A helix covered in charged side chains is an awkward thing to bind, because water already serves those groups well and a partner must repay whatever it displaces. This site on the bacterial small ribosomal subunit protein bS6 is such a helix, rich in aspartate, glutamate and lysine, with some hydrophobic surface where it meets the neighbouring strands.

The target sequence is: MTKRRKKLKNYEVLTVFKASLDADEIDKNLSKIEENVNKFEGKIVKVEKIGRKKLAYDIQKFSDGYFVNQIVALPAEKVKEFRRMLKLNDNILRIMLLDITEKAAV

The starting antibody Fv is: VH: EVQLQQSGAELVRAGSSVKMSCKASGYTFTYYHMNWVKQRPGQGLEWIGYIIPDNGDTKYNEKFKGKTTLTVDKSSSTAYMQLRSLTSEDSAVYFCARGFSRYLRGALGYWGQGTTLTVSS VL: DISMTQGTSSLSARLGDRVTISCRASQDIRNRLNWYQQKPDGTVSLLIYYADSLASGVPSRFSGSGSGTDYSLTISTLEQEDIATYFCQQDYSGPLTFGGGTKLEIK

A model of the two together, with the target as the first chain:
């Protein structure tokens, strides 16, 4: 059954990857995230590879992480599944996800 | 759902030119490279090149420079490939293929159905 | 240009068999290796990207492995719908190049 198109909400997603990943491995993980966003009928609006930064405290024995910020448009009913997919990724140390729909109009 | 719909089969004379199309839907056309691939019977697959729809920039396999021109029409989400000075060597199936992601751009994630070109003497 | 060699051009196996298709690059391609399936009707689809990552919607009986110059595609339990030609392809360095293909048939 073709479902009526849902309005997309914009989310700011900060992902902290293990510092042990090289550039190609980061791209592989970002490609997997993008594939899943597309399956959820969303889109990647913006990506910023912030880079390696020191963590305020160690996570899984890492003192540094590789930070990527993304703006992701997703149907609201898919956000919980998207967050779960990110949490199951062993290469991701930390996820911060914020609904910014009202700010995206700038 | 990503879809790439290619134009129909072509039968053309040697020495002429042909222009085939690839209409994209189900994604933001300007976000991904569009690749073209040639398949001759028994020859496997050959990468022709890509175009970046956002700005029209192209990259060609040196083997196909001078033979091919890639263009896009952003308003119709359509990519085009023109082949010139056709010979029997150009008889093949031609595919358009979108990059898998914005990052792994050389992995060809989505393919059109192919356009068969037959070049007659 | 990086040449990609699939040592077997044609392979016959029985339903339920474990099938492995090999691919060798002329230089280290650092896992930048993709696998494609071309069905008899000519349709092409991506199976594996980055050596071992399964594309969405691809059955779990498909897996990829390898590193450096040597890579493999494995079908753990061959099914009728797996009749196809399989191509490897590198995206480490331009131009993108493909292996010659391995045609898989069922006995």
């Amino acid at each position: 059954m073709t479902k009526r198109r849902k309005k997309l909400k914009n989310y700011e997603v900060l992902t902290v990857f293990k510092a042990s990943l090289d550039a190609d491995e980061i791209d592989k993980n970002l490609s997997k995230i993008e594939e899943n966003v597309n399956k959820f009928e969303g889109k990647i609006v913006k990506v910023e590879k912030i880079g390696r930064k020191k963590l305020a405290y160690d996570i899984q024995k890492f003192s540094d992480g590789y930070f990527v910020n993304q703006i992701v448009a997703l149907p609201a009913e898919k956000v919980k599944e998207f967050r779960r997919m990110l949490k199951l990724n062993d290469n991701i140390l930390r996820i911060m996800l914020l609904d910014i729909t009202e700010k995206a109009a700038v | 759902e990503v879809q790439l719909q290619q134009s129909g089969a072509e039968l053309v004379r040697a020495g002429s030119s042909v222009k085939m199309s690839c209409k994209a839907s189900g994604y933001t056309f300007t976000y991904y490279h569009m690749n073209w691939v040639k398949q001759r019977p028994g020859q496997g697959l050959e990468w022709i090149g890509y175009i970046i729809p956002d700005n029209g920039d192209t990259k060609y396999n040196e083997k196909f420079k001078g033979k091919t021109t890639l263009t896009v029409d952003k308003s119709s989400s359509t990519a085009y490939m023109q082949l010139r000075s056709l010979t029997s060597e150009d008889s093949a199936v031609y595919f358009c293929a979108r990059g898998f992601s914005r990052y792994l751009r050389g992995a060809l994630g989505y393919w059109g159905q192919g356009t068969t070109l037959t070049v007659s003497s | 240009d990086i040449s990609m060699t699939q040592g077997t051009s044609s392979l016959s196996a029985r339903l339920g068999d474990r099938v492995t298709i090999s691919c060798r690059a002329s230089q280290d391609i650092r896992n930048r290796l993709n696998w494609y399936q071309q069905k008899p009707d000519g349709t092409v689809s991506l199976l594996i990207y980055y050596a071992d990552s399964l594309a969405s919607g691809v059955p779990s009986r498909f897996s990829g492995s390898g590193s450096g110059t040597d890579y493999s595609l494995t079908i753990s339990t061959l099914e009728q719908e797996d009749i196809a030609t399989y191509f490897c392809q590198q995206d480490y360095s331009g131009p993108l190049t493909f292996g010659g293909g391995t045609k898989l048939e069922i006995k």

All structures and outcomes here are computational predictions, and none has been tested experimentally. H: and L: mark the antibody's heavy and light chains, numbered sequentially along each, and unprefixed residues are the target's. Each design edits the incumbent, the best design so far, and is compared with it.

H:Ser101Tyr, in CDR-H3, gives a large predicted loss. The serine sits against Ser31 on the helix and hydrogen bonds to it, whereas the tyrosine variant has no reliable binding pose. Probably a ring cannot fit where a small hydroxyl approaches so closely.

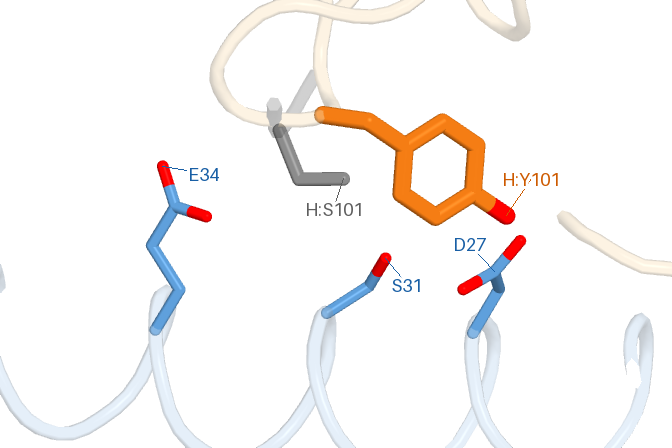
H:Ser101Tyr, laid onto the earlier design's pose near Asp27, Ser31 and Glu34, with the old side chain gray, the new one orange and target residues blue. These views use one predicted model apiece and draw its polar contacts as dashes; only those that persist from model to model count as bonds in the text.

With L:Tyr50Ala in CDR-L2, the Fv is expected to be a weaker binder. The tyrosine lies across Asp24 and Lys28, but alanine reaches only Lys28. H:Leu104 also loses touch with Asp27 and Lys28, suggesting that the ring supports packing beyond its own.

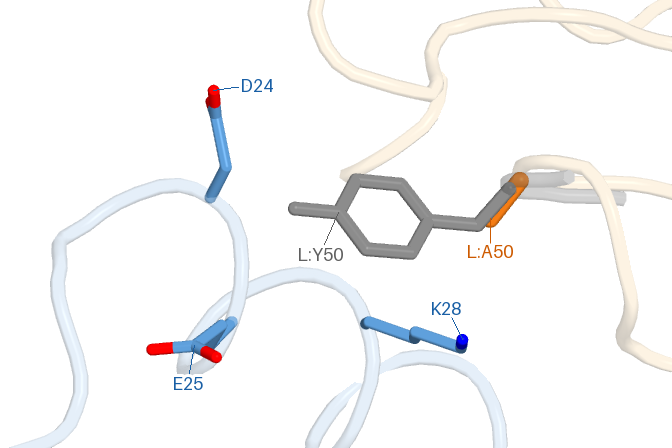
L:Tyr50Ala beside Asp24, Glu25 and Lys28.

L:Ser56Met, also in CDR-L2, brings a predicted gain and becomes the incumbent. The backbone hydrogen bond to Glu35 survives, and the side chain now extends past Glu35 to Asn36 and Lys39. Flexible methionine plausibly suits the hydrocarbon stems of these polar residues. Elsewhere, L:Arg32 settles against Asp24.

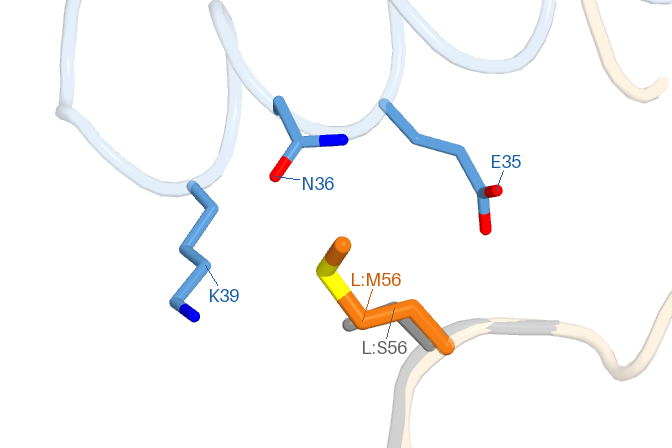
L:Ser56Met with Glu35, Asn36 and Lys39.

For H:Arg102Asp in CDR-H3, the predicted loss is large. The arginine rests against Glu34 and hydrogen bonds to it through its backbone, while the aspartate variant cannot be placed with confidence. Repulsion between neighbouring carboxylates is the likely cause.

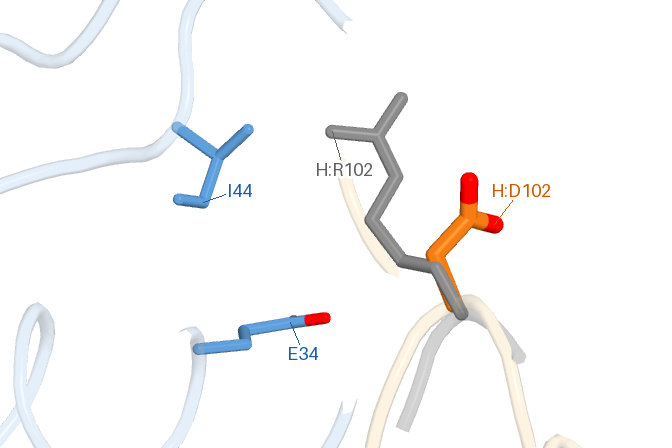
H:Arg102Asp near Glu34 and Ile44.

H:Tyr103Leu, next along the loop, leaves predicted binding about the same, so the incumbent stays. Tyrosine covers Asp27, Leu30 and Val47, between helix and strand. Leucine gives up Val47 but keeps the helix contacts, apparently offering enough hydrophobic bulk to stand in.

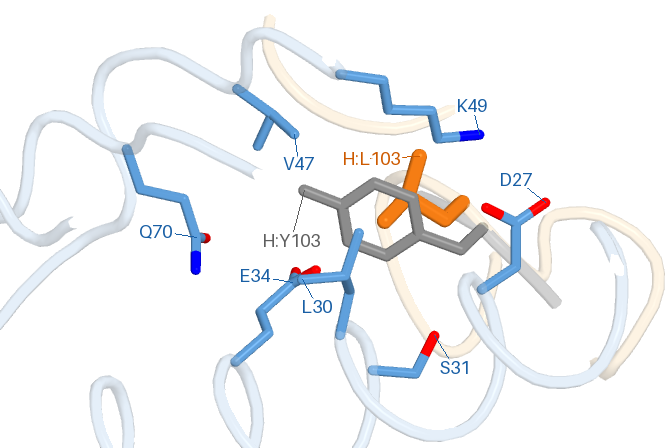
H:Tyr103Leu among Asp27, Leu30, Val47 and Gln70.

The H:Arg102Ile design is expected to be a stronger binder and takes over as incumbent. The backbone bond to Glu34 persists, although both this residue and H:Tyr32 lose their packing against that glutamate, and H:Tyr103 gains a hydrogen bond to Gln70. Positive charge is evidently dispensable here, and isoleucine may help by positioning its neighbour.

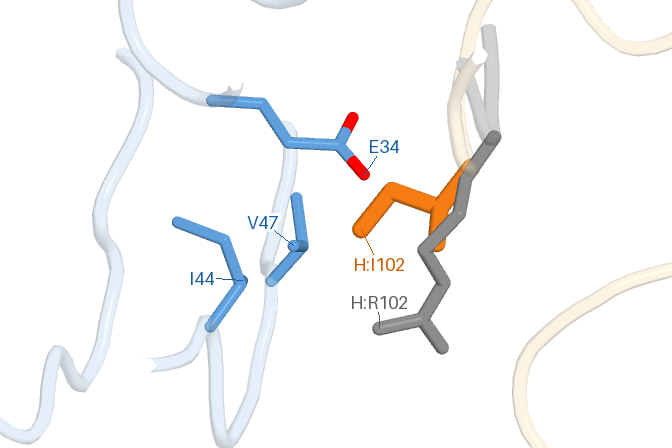
H:Arg102Ile near Glu34, Ile44 and Val47.

H:His33Arg, in CDR-H1, makes no appreciable difference to predicted binding and is not kept. Neither side chain makes a persistent contact with the target, so the added charge seems to find no partner.

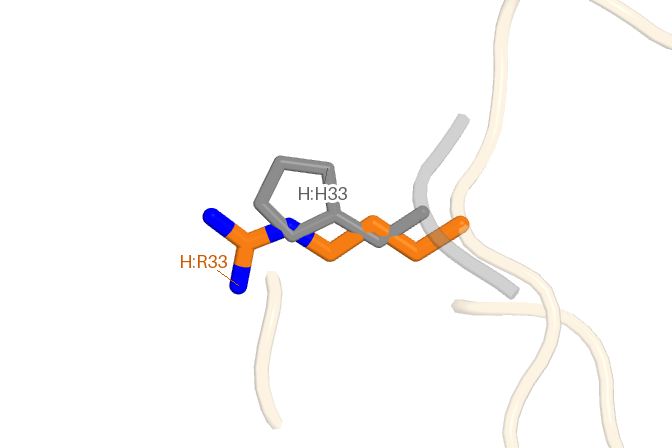
H:His33Arg, with no target residue close enough to draw.

A predicted loss follows from H:Tyr103Val. In the incumbent, the tyrosine touches Asp27, Leu30, Glu34 and Val47 and bonds to Gln70; valine retains only Asp27 and Leu30. New packing by H:Tyr32 and H:Phe100 does not compensate. Leucine kept those same helix contacts without penalty, so valine may fill the space less well, though leucine was tried before the Gln70 bond appeared.

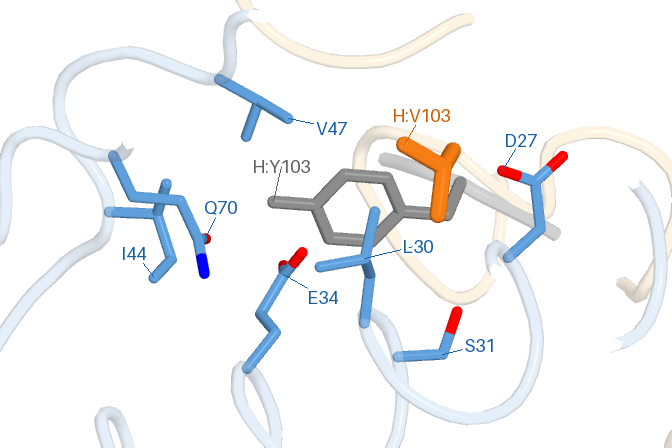
H:Tyr103Val among Asp27, Leu30, Glu34, Val47 and Gln70.

H:Ile102Val is expected to make a weaker binder. The backbone still bonds to Glu34, but the link from H:Tyr103 to Gln70 disappears. Valine is just one carbon smaller, which suggests that the exact shape here affects how the adjacent ring sits.

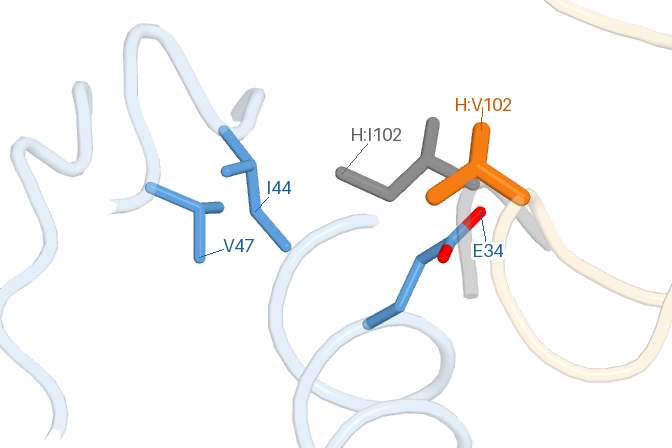
H:Ile102Val near Glu34, Ile44 and Val47.

In CDR-H3, H:Phe100Leu produces a predicted loss. Both side chains lie against Glu35, and the variant even adds packing of H:Tyr32 on Glu34 and framework L:Tyr49 on Glu35. The contacts do not explain the result, though the flat ring may support the loop better.

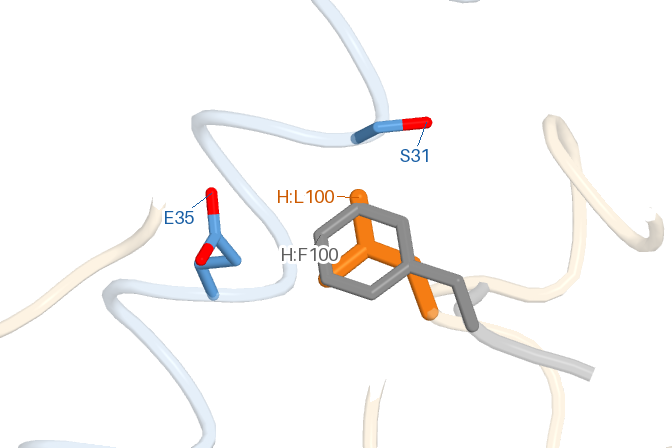
H:Phe100Leu beside Ser31 and Glu35.

H:Tyr32His, in CDR-H1, registers as a predicted loss. Tyrosine hydrogen bonds to Glu34, whereas histidine only grazes it. Histidine can donate a hydrogen bond too, but is probably too short to do so from here.

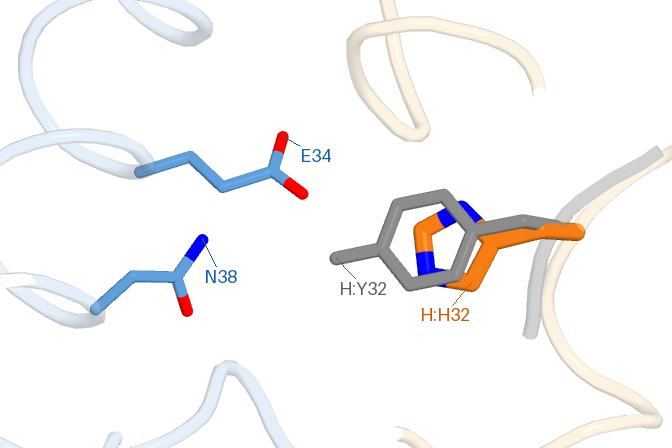
H:Tyr32His near Glu34 and Asn38.

The Fv carrying H:Leu104Ser in CDR-H3 is expected to be a weaker binder. Leucine nestles among Asp27, Lys28 and Ser31, and serine keeps just a faint contact with Ser31. Polar as these residues are, their carbon atoms appear to form a patch worth covering.

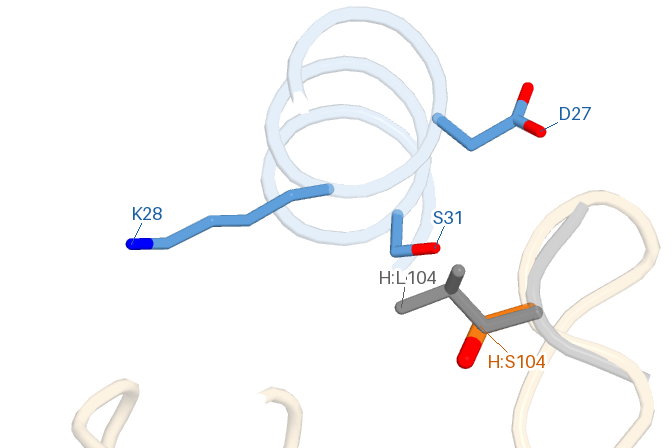
H:Leu104Ser with Asp27, Lys28 and Ser31.

H:Tyr103Gly incurs a large predicted loss. The Gln70 bond and the packing on Leu30, Glu34 and Val47 all vanish, leaving a glancing contact with Asp27, although H:Phe100 picks up Ser31. Leucine, valine and glycine together suggest a cost that grows as bulk is removed, and glycine may also loosen the loop.

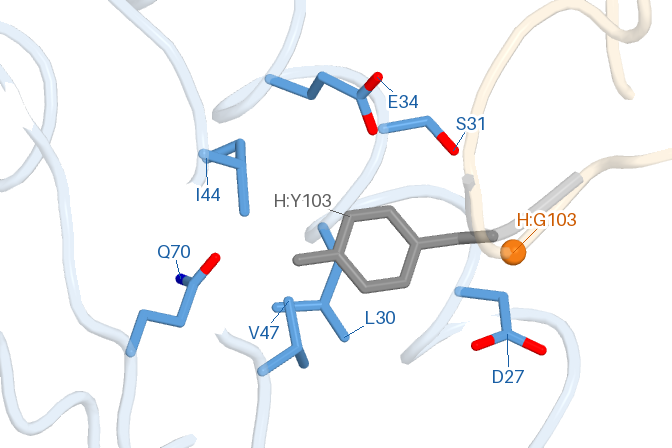
H:Tyr103Gly among Asp27, Leu30, Glu34, Val47 and Gln70.

With L:Tyr50Asn, the design is expected to be a much weaker binder. The incumbent's ring spans Asp24, Glu25 and Lys28, but with asparagine no dependable pose emerges. As with alanine, the lost ring surface probably matters, and a poorly paired amide may add a desolvation cost.

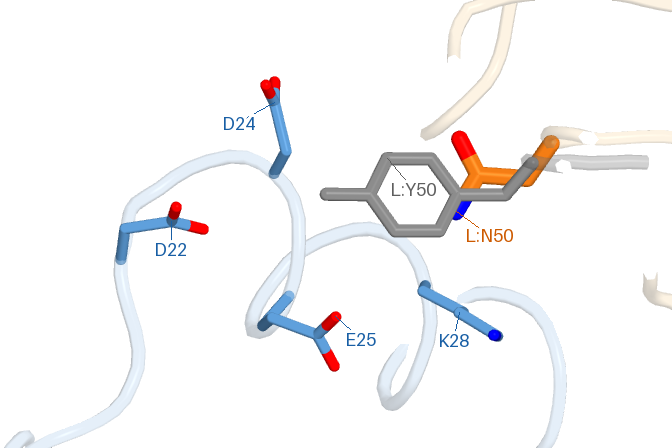
L:Tyr50Asn near Asp22, Asp24, Glu25 and Lys28.

H:Tyr31Ile, in CDR-H1, leads to a large predicted loss. Tyrosine merely brushes Ile44 and Val45 on the strand, while isoleucine packs against Ile44 and H:Tyr32 regains its packing on Glu34. Across the interface, however, L:Arg32 loses packing with Asp24, L:Tyr50 with Glu25 and L:Met56 with Asn36. The branched side chain may shift the whole Fv at the light chain's expense.

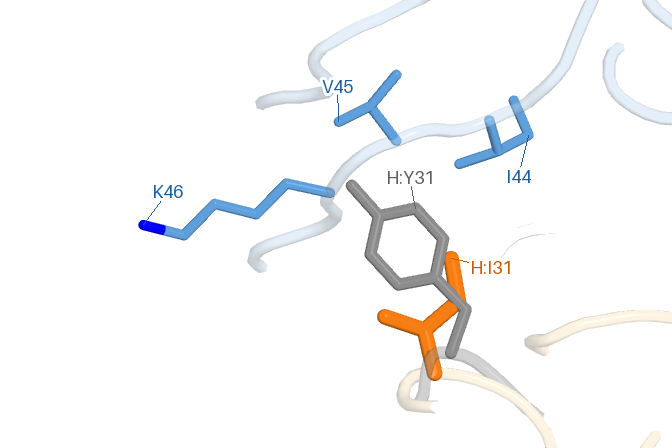
H:Tyr31Ile near Ile44, Val45 and Lys46, with the old binder laid onto the new pose.

Predicted binding is essentially unchanged by L:Arg30Lys in CDR-L1, and the incumbent stands. Arginine forms a salt bridge with Asp22 in a target loop, and lysine finds no lasting partner. That bridge seems worth little, as is common for ion pairs exposed to water.

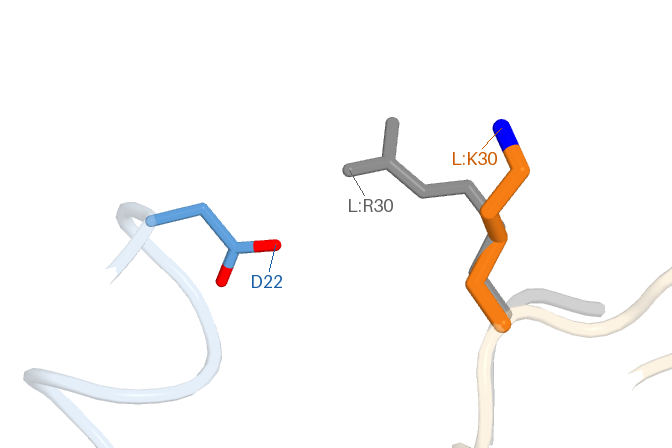
L:Arg30Lys near Asp22.

H:Tyr31Gly comes out roughly level with the incumbent in predicted binding and is not adopted. The light touch on Ile44 and Val45 disappears and nothing replaces it. Since the ring can go, the trouble with isoleucine probably lies in what it adds.

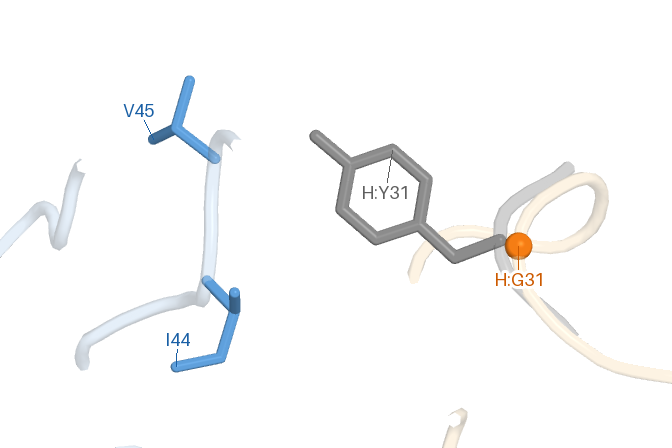
H:Tyr31Gly beside Ile44 and Val45.

H:Gly99Ser, at the base of CDR-H3, yields a predicted gain and is carried forward. Neither residue has a steady contact with the target, yet H:Tyr31 now hydrogen bonds to the backbone of Ile44 and H:Tyr32 packs against Glu34. The effect looks indirect: serine may restrict the loop and help seat CDR-H1 beside it.

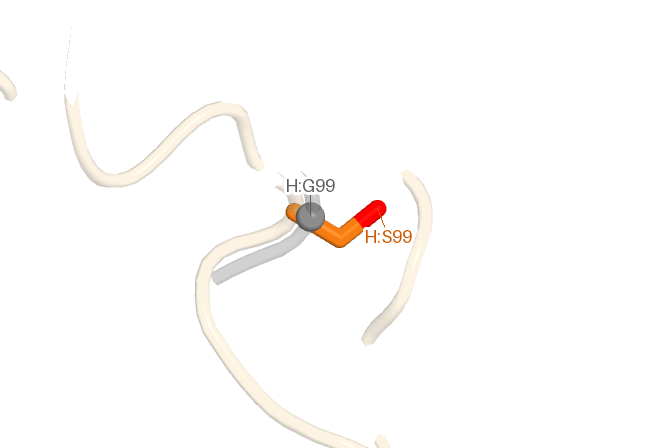
H:Gly99Ser, with no target residue near enough to be shown.

The best design therefore combines L:Ser56Met, H:Arg102Ile and H:Gly99Ser. It is expected to be a much stronger binder than the starting Fv, and its interface is modelled with confidence.

Its sequence is: VH: EVQLQQSGAELVRAGSSVKMSCKASGYTFTYYHMNWVKQRPGQGLEWIGYIIPDNGDTKYNEKFKGKTTLTVDKSSSTAYMQLRSLTSEDSAVYFCARSFSIYLRGALGYWGQGTTLTVSS VL: DISMTQGTSSLSARLGDRVTISCRASQDIRNRLNWYQQKPDGTVSLLIYYADSLAMGVPSRFSGSGSGTDYSLTISTLEQEDIATYFCQQDYSGPLTFGGGTKLEIK

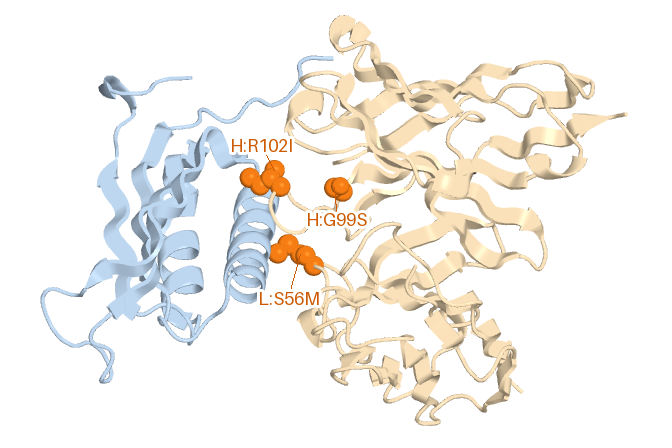
The whole final complex, with the target pale blue, the binder pale orange and the side chains that differ from the start as orange spheres.

For this target, the predictions favor well-fitted nonpolar surface along the helix, secured by hydrogen bonds. CDR-H3 carries the centre, with phenylalanine at H:100 against Glu35, a small serine at H:101 bonding to Ser31, and leucine at H:104 over Asp27, Lys28 and Ser31. Isoleucine is preferred at H:102, where in the final model it touches Glu34 and Ile44. H:103 needs bulk over Leu30, with tyrosine also reaching Val47 and Gln70, and serine is favored over glycine at H:99.

On the flanks, the models prefer tyrosine at H:32 for Glu34, tyrosine at L:50 across Asp24, Glu25 and Lys28, and methionine at L:56 stretching to Lys39. The salt bridges from L:Arg32 to Asp24 and L:Asp52 to Lys28 remain but are untested by edits, while the one to Asp22 appears dispensable. The predictions argue against a large ring at H:101, an acid at H:102, isoleucine at H:31, and small replacements for the side chains at H:103, H:104 and L:50.